# Substitutions in a minibinder against a Gordonia DUF3263 protein

The target was a DUF3263 domain-containing protein from Gordonia.

Target sequence: MNDATELVAYAESWYRYGGGDPDDILVRFGLTEVAYFTRLREALSTDTTLDPAVRDAIDEVASRRIDAGPGHAMPA

Starting binder sequence: LRRLSRRERRRLRREARQLRKTNQKLMKRLSKRARRKVIRMMRRFAENEEAAEEAEAEEEEVSEEEAALIARIFKALRTLFMINKLLSQ

Folding the sequences together gives this model.
Amino acid sequence: MNDATELVAYAESWYRYGGGDPDDILVRFGLTEVAYFTRLREALSTDTTLDPAVRDAIDEVASRRIDAGPGHAMPA
Amino acid sequence: LRRLSRRERRRLRREARQLRKTNQKLMKRLSKRARRKVIRMMRRFAENEEAAEEAEAEEEEVSEEEAALIARIFKALRTLFMINKLLSQ
């Protein structure tokens, strides 16, 4: 089992709710929001086990979270 | 400026996985207040490694037992953060 599997499993639980709480991601994985979603997209690009519709939905969430991250990090 | 070997990457991934697994168990033992403190400490650490020491020193109503758990969890999370940086190169 590898790190990619854990990132995808977490996303499967949370993509319908916006992709996951950045604080939870930080304390679970030791990753910032952008780092987690960047790695998630990399994992999805090589994943063949997911339903294509689910993979596409997760990827869309990841893309949105990456795009909003650095340019939307006003509070931080 | 040294690149990691394939063997070194595998070892770091195993270590990271074990750290995540152990920490998830420890986090379940924390009260809601203690969990929030861990989150604050990690948020500040991710922004500025020096700021994490200030967050740890902040007074919070947690038991001495919970304070020890927080310290152990936070040390593991810092290690995880560093491993993640090394693996991203």

All structures and binding outcomes here were predicted by a computer model, and none was measured.

## Step 1: Leu77 to Phe

Changing Leu77 to Phe, in helix 4 of the binder, was predicted to diminish binding. The leucine had rested against target Val27, whereas the larger ring lay against target Leu26 and Gly30. Elsewhere, a salt bridge between binder Arg35 and target Asp24 disappeared, so the new packing may not have repaid what was lost. The starting design remained the parent sequence, the best so far and the basis for the next step.

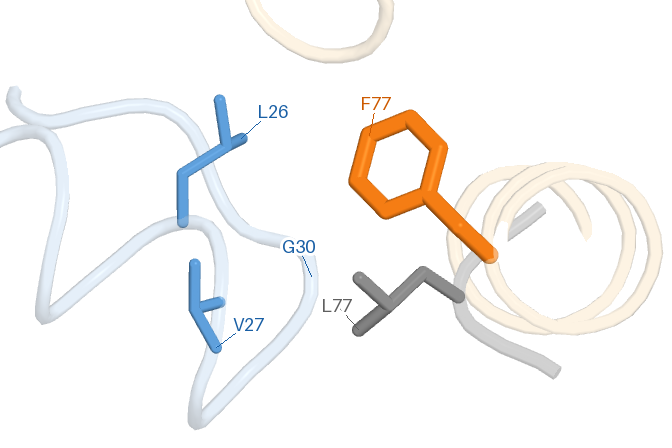
Leu77 to Phe, with the old side chain in gray, the new one in orange, and target Leu26, Val27 and Gly30 in blue. Throughout, dashed lines are the polar contacts of just the one model drawn; the discussion ignores those that don't recur across predictions.

## Step 2: Ile39 to Lys and Phe81 to Val

Together, Ile39 to Lys in helix 2 and Phe81 to Val in helix 4 scored far below the parent sequence. Ile39 had packed against target Asp23, and Phe81 against target Thr32. A lysine might seem a natural partner for an aspartate, but the model could not place this variant reliably, and the effects of the two substitutions could not be separated.

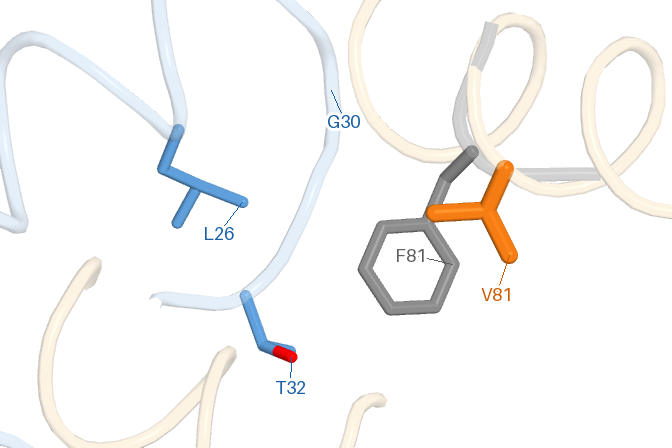
Phe81 to Val, shown with target Leu26, Gly30 and Thr32.

## Step 3: Ala46 to Val

With Ala46 to Val, in helix 2, the design was predicted to bind much worse. Alanine had only grazed target Thr32, and valine did no more than graze Thr32 and Leu26. Binder Arg17 picked up a contact with target Asn2, but binder Phe81 lost its packing against Thr32. The branched side chain may have disturbed the fit nearby while adding little of its own.

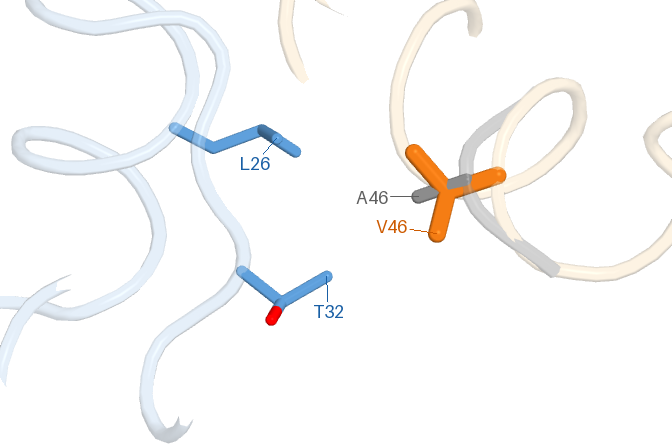
Ala46 to Val beside target Leu26 and Thr32.

## Step 4: Arg17 to Ser

The helix 1 substitution Arg17 to Ser scored below the parent sequence. Arginine's hydrogen bond to the backbone of target Met1 gave way to one from serine to target Glu6. This part of the target was acidic, carrying both Asp3 and Glu6, so a long, positive side chain probably suited it better than a short, neutral one.

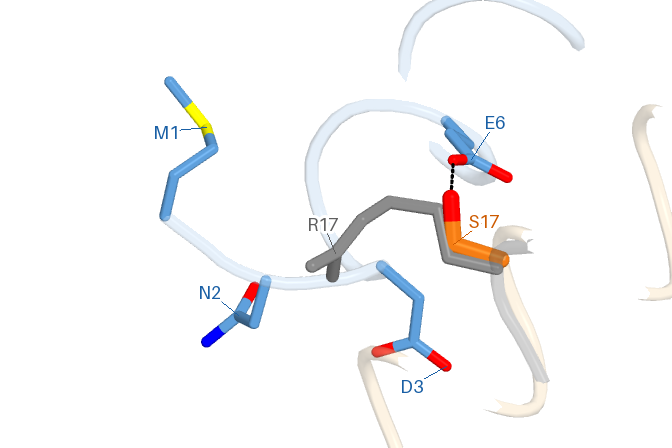
Arg17 to Ser near target Met1, Asn2, Asp3 and Glu6.

## Step 5: Arg17 to Met and Leu77 to Ile

By the model, pairing Arg17 to Met with Leu77 to Ile made the design far less likely to bind. No dependable complex emerged. Methionine's side chain could not donate the hydrogen bond that arginine had made to target Met1, and isoleucine, branching closer to the backbone, may have fitted target Val27 less well than leucine. Either change, or both, could have been responsible.

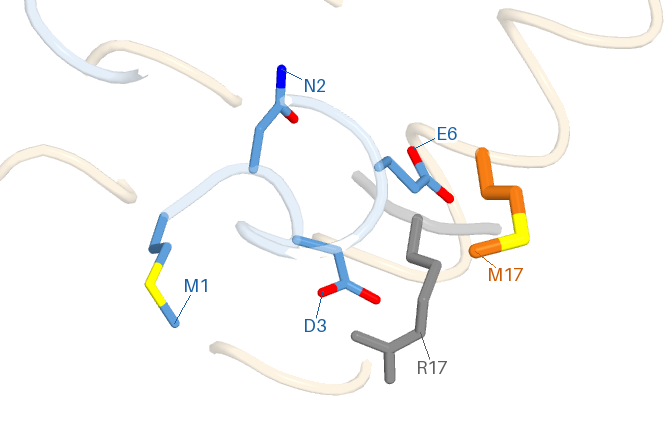
Arg17 to Met, with target Met1, Asn2, Asp3 and Glu6.

## Step 6: Arg43 to Ile

On its own, Arg43 to Ile in helix 2 was predicted to diminish binding sharply. The arginine had formed a salt bridge with target Asp23, and with isoleucine there the model found no convincing way to seat the binder. A hydrocarbon side chain offered the carboxylate neither charge nor hydrogen bonds, which suggested that this pairing had been an important anchor.

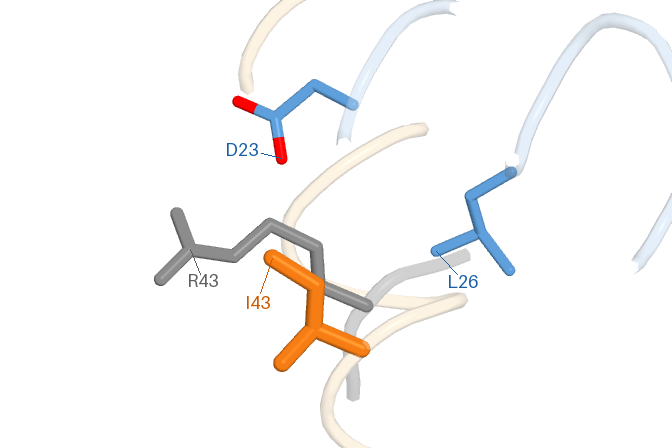
Arg43 to Ile alongside target Asp23 and Leu26.

## Step 7: Leu80 to Phe

Leu80 to Phe, in helix 4, scored far below the parent sequence. Leucine had lain against target Phe29 and Gly30, where a helix ran into a loop. The variant's position on the target was too uncertain to assign contacts. Since both side chains were hydrophobic, the likely problem was shape, with the rigid ring fitting poorly in leucine's place.

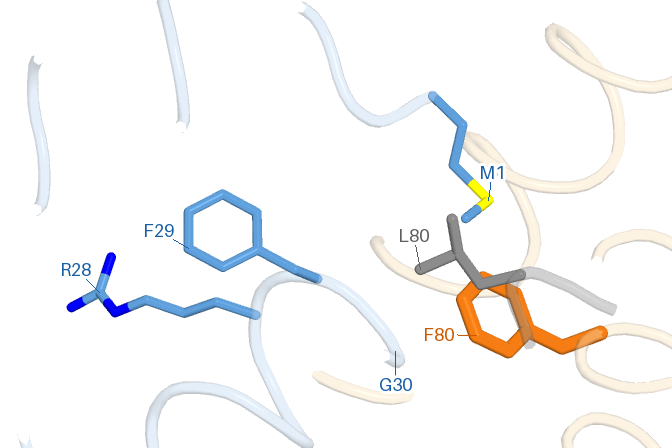
Leu80 to Phe, with target Met1, Arg28, Phe29 and Gly30.

## Step 8: Arg13 to Lys and Gln24 to Arg

Predicted binding hardly changed with Arg13 to Lys and Gln24 to Arg, both in helix 1. Lysine brushed target Asp3 just as arginine had, keeping the positive charge. Gln24 had been in marginal contact with target Arg28, and its replacement brought a like charge close to that residue. Any repulsion was apparently small or offset, and the parent sequence was kept.

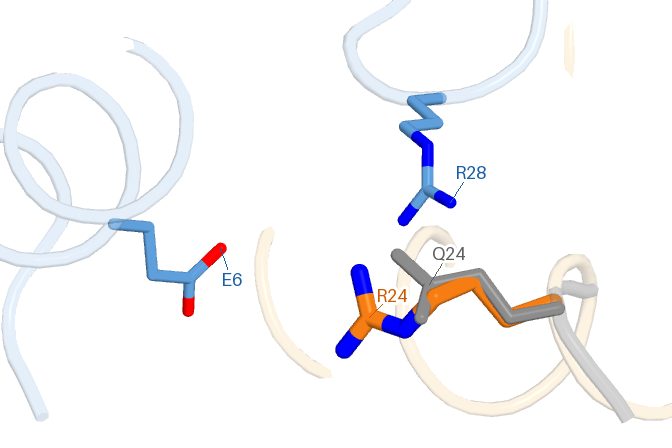
Gln24 to Arg near target Glu6 and Arg28.

## Step 9: Met42 to Phe and Leu77 to Phe

The variant carrying Met42 to Phe and Leu77 to Phe was predicted to bind far worse. Met42, in helix 2, had covered target Leu26 and Val27, and Leu77 had also met Val27. Two rings aimed at this small patch may have crowded it, though there was no trustworthy pose to inspect. The drop exceeded that in step 1, implicating Phe42, at least in the company of Phe77.

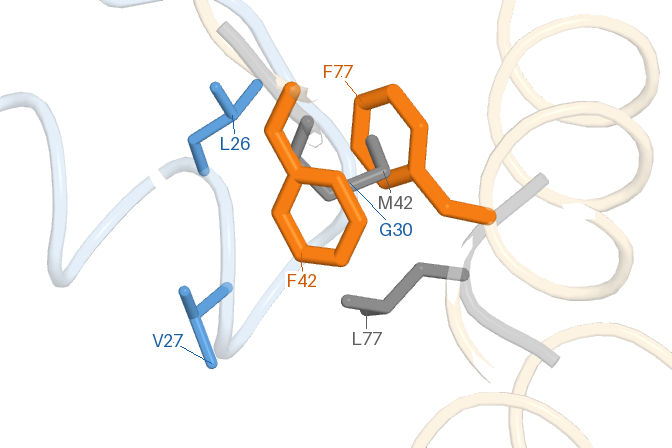
Met42 to Phe and Leu77 to Phe around target Leu26, Val27 and Gly30.

## Step 10: Met27 to Ala and Met42 to Leu

Combining Met27 to Ala, in helix 1, with Met42 to Leu left the design much less likely to bind, by the model. Both methionines had packed against target Val27, with Met42 also reaching Leu26, and without them the binder could not be positioned with confidence. Alanine was probably too short to reach, and leucine may have lacked methionine's flexibility, but neither substitution was tested alone.

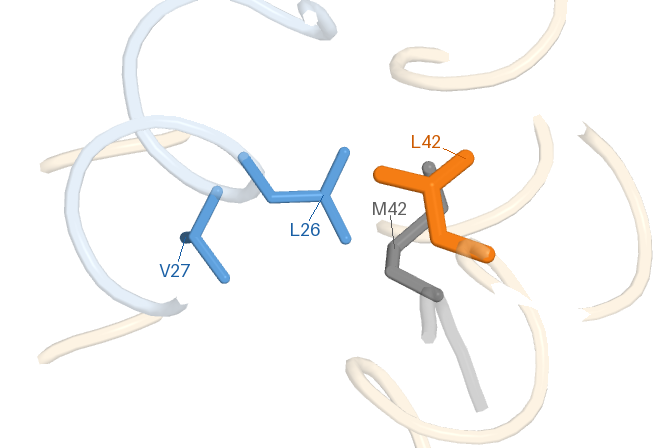
Met42 to Leu beside target Leu26 and Val27.

## Step 11: Leu77 to Phe and Ser88 to Ala

Leu77 to Phe together with Ser88 to Ala scored below the parent sequence. As in step 1, the ring met target Leu26 and Gly30 in place of Val27, and binder Arg35 lost its salt bridge to target Asp24. Near the end of helix 4, Ser88 had skimmed target Arg39, while alanine made no consistent contact. The result resembled that of Phe77 alone.

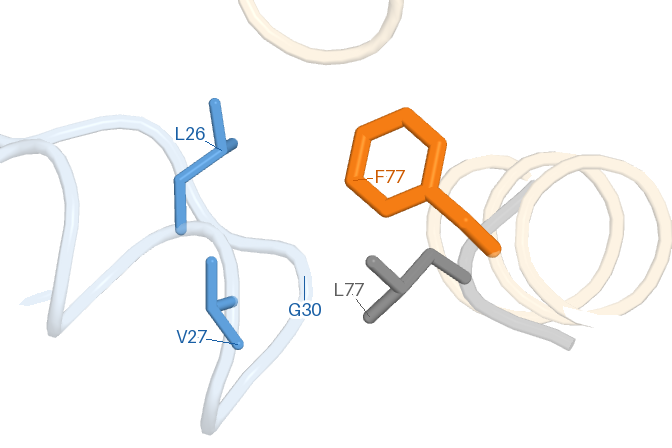
Leu77 to Phe, shown with target Leu26, Val27 and Gly30.

## Step 12: Ser88 to Asp

Ser88 to Asp was predicted to boost binding. Where serine had made only glancing contact with target Arg39, aspartate formed a salt bridge. The gain most likely came from giving that positive side chain a negative partner while leaving the other contacts intact. This variant became the parent sequence.

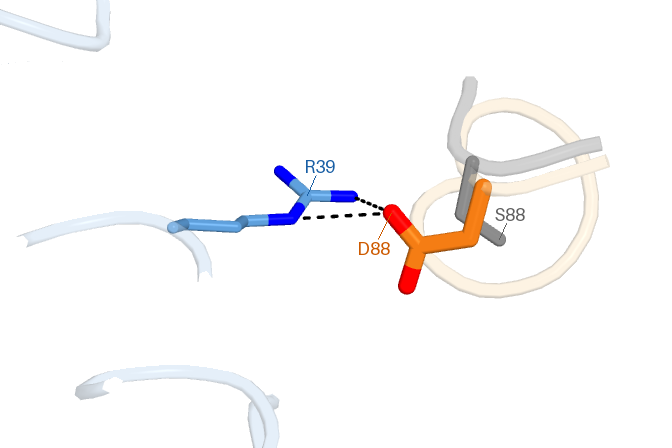
Ser88 to Asp next to target Arg39.

## Step 13: Arg13 to Leu and Gln24 to Glu

With Arg13 to Leu and Gln24 to Glu, the design was predicted to bind worse than the new parent sequence. Leucine packed against target Asp3, which arginine had only brushed, but this set a nonpolar group beside a carboxylate and removed a favorable charge. Glu24 made no lasting contact, although glutamine had lightly touched the positive target Arg28. Both substitutions made helix 1 less positive, which may have suited the nearby acidic surface poorly.

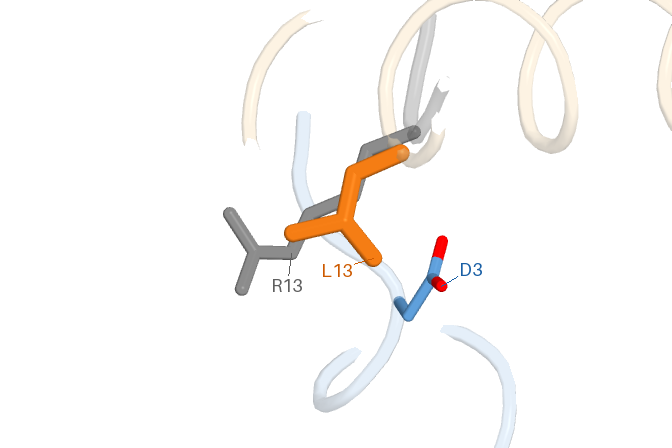
Arg13 to Leu beside target Asp3.

## Step 14: Ile39 to Val and Leu77 to Phe

The pair Ile39 to Val and Leu77 to Phe scored above the parent sequence. Valine kept the packing against target Asp23 and also met Val27, while Phe77 again exchanged Val27 for Leu26 and Gly30. Binder Met42 gained packing against target Val27, binder Ala46 settled against target Leu26, and binder Arg20 formed a hydrogen bond to the backbone of target Arg28. The salt bridge from binder Arg35 to target Asp24 was lost, as was the packing of binder Asn84 against target Arg39.

Phe77 had scored below leucine in step 1, so its value seemed to depend on its surroundings. Perhaps the smaller residue at binder position 39 let the helices settle around the ring. However, Val39 was never tested alone, and Asp88 was now present too. Both substitutions were carried forward.

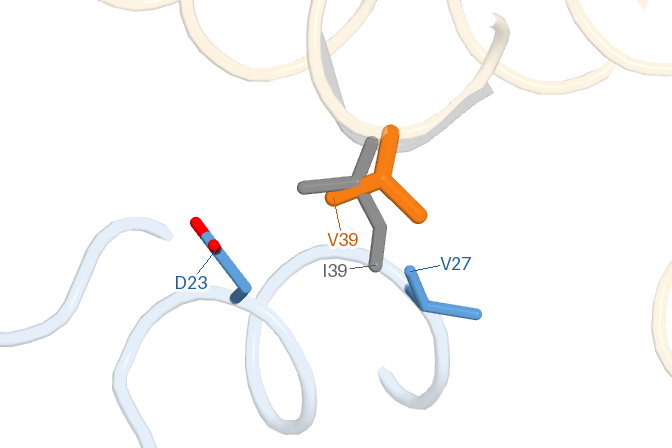
Ile39 to Val, with target Asp23 and Val27.

## Step 15: Arg43 to Asp and Leu80 to Gln

Arg43 to Asp with Leu80 to Gln was predicted to diminish binding greatly. The first substitution replaced the salt-bridge partner of target Asp23 with a like charge, and the second put a polar amide where leucine had packed against target Gly30. The model settled on no reliable arrangement. Either change could have been costly, since steps 6 and 7 had shown both positions to be sensitive.

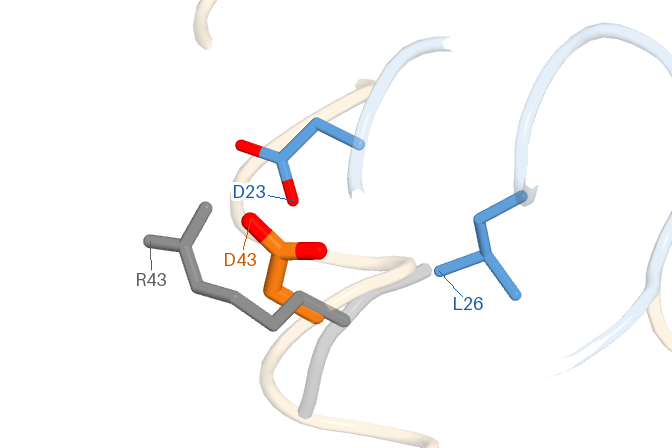
Arg43 to Asp near target Asp23 and Leu26, with the variant overlaid on the earlier design's pose.

## Step 16: Glu59 to Leu and Ile73 to Thr

By the model, the design was more likely to bind after Glu59 to Leu in helix 3 and Ile73 to Thr in helix 4. Neither position held a steady contact with the target before or after, and binder Arg20 lost its hydrogen bond to the backbone of target Arg28. The contacts therefore did not explain the gain. Both substitutions entered the parent sequence.

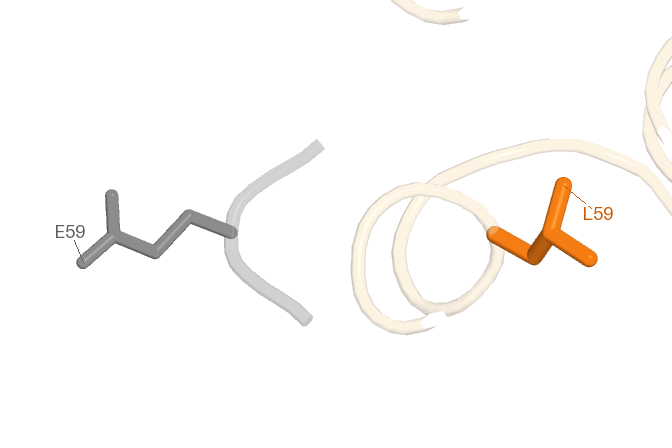
Glu59 to Leu, with the old binder overlaid on the new pose and no target residue near enough to draw.

## Step 17: Leu87 to Met

Leu87 to Met, in helix 4, scored about level with the parent sequence and was not adopted. Each side chain just grazed target Arg39, so exchanging one nonpolar residue for another at this fringe position probably altered little.

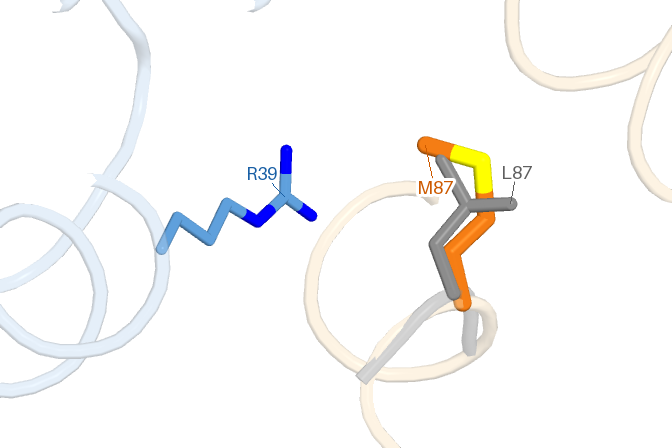
Leu87 to Met near target Arg39.

## Step 18: Phe81 to Val

Made alone, Phe81 to Val gave a design predicted to bind much worse. In the parent sequence the ring had spanned target Leu26 and Thr32, whereas valine lay against Gly30. Binder Met42 also lost its contact with Leu26, and binder Asn84 lost a hydrogen bond to target Arg39. The large ring thus appeared to support neighboring contacts as well as its own, consistent with step 2.

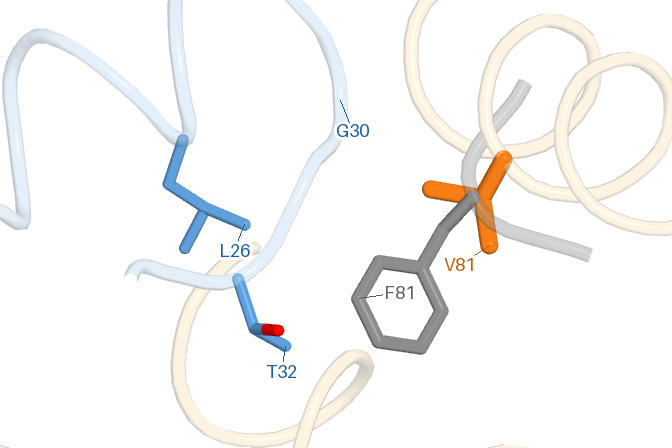
Phe81 to Val among target Leu26, Gly30 and Thr32.

## Step 19: Phe77 to Met and Asp88 to Glu

The combination of Phe77 to Met and Asp88 to Glu scored below the parent sequence. Methionine packed against target Val27, as the original leucine had, giving up Leu26 and Gly30. Glutamate kept the negative charge but lost the salt bridge to target Arg39 and merely brushed target Leu31 and Ala35, perhaps because its extra length misplaced the carboxylate. Binder Met27 also came away from target Val27, and binder Asn84 lost a backbone hydrogen bond with Arg39. The cost could not be assigned to either substitution, and neither was kept.

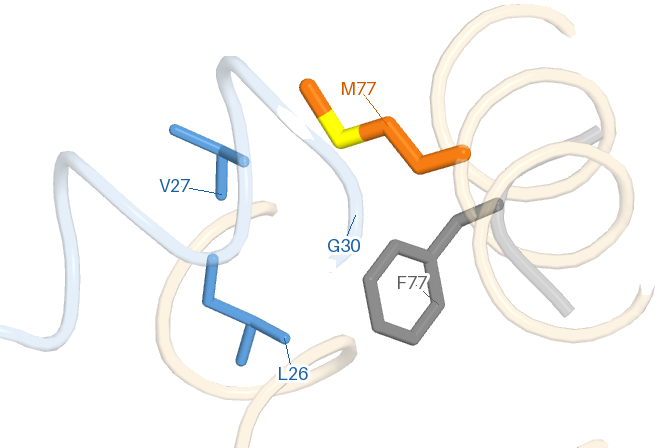
Phe77 to Met, with target Leu26, Val27 and Gly30.

## The resulting design

The best design was the one from step 16, carrying Ile39 to Val, Glu59 to Leu, Ile73 to Thr, Leu77 to Phe and Ser88 to Asp. It scored far above the starting design, and its interface was predicted with confidence.

Final binder sequence: LRRLSRRERRRLRREARQLRKTNQKLMKRLSKRARRKVVRMMRRFAENEEAAEEAEAELEEVSEEEAALIARTFKAFRTLFMINKLLDQ

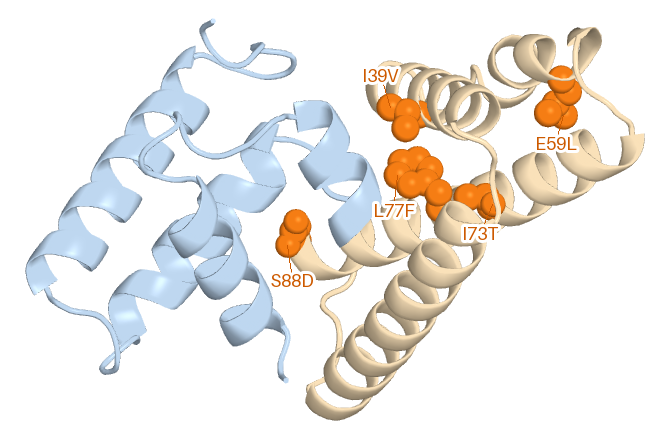
The whole final complex, with the target in pale blue, the binder in pale orange, and side chains that differ from the start as orange spheres.

## What the predictions favored against this target

The predictions favored a closely fitted hydrophobic center over the target stretch from Leu26 to Thr32. In the final binder, Met27 and Met42 covered target Val27, while Met42, Ala46, Phe77 and Phe81 gathered around target Leu26. Leu80 lay against target Phe29 and Gly30. Size seemed to matter as much as hydrophobicity: the model preferred alanine to valine at binder position 46, leucine to phenylalanine at 80, and phenylalanine to valine at 81. Phe77 was favored only in designs that also had Val39 and Asp88.

Around this center, the predictions favored complementary charges. Binder Arg17 paired with target Asp3, Arg43 with target Asp23, and Asp88 with target Arg39. Binder Arg20 formed salt bridges with target Asp3 and Glu6, and binder Asn84 hydrogen-bonded to target Arg39 and the backbone of Phe29 and Gly30, although neither binder position was varied.

By the model, the changes to avoid were removing the positive charge at binder position 17 or 43, adding bulk at 46 or 80, and shrinking Phe81. Replacing Met42 also looked risky, though it was only tried alongside other substitutions.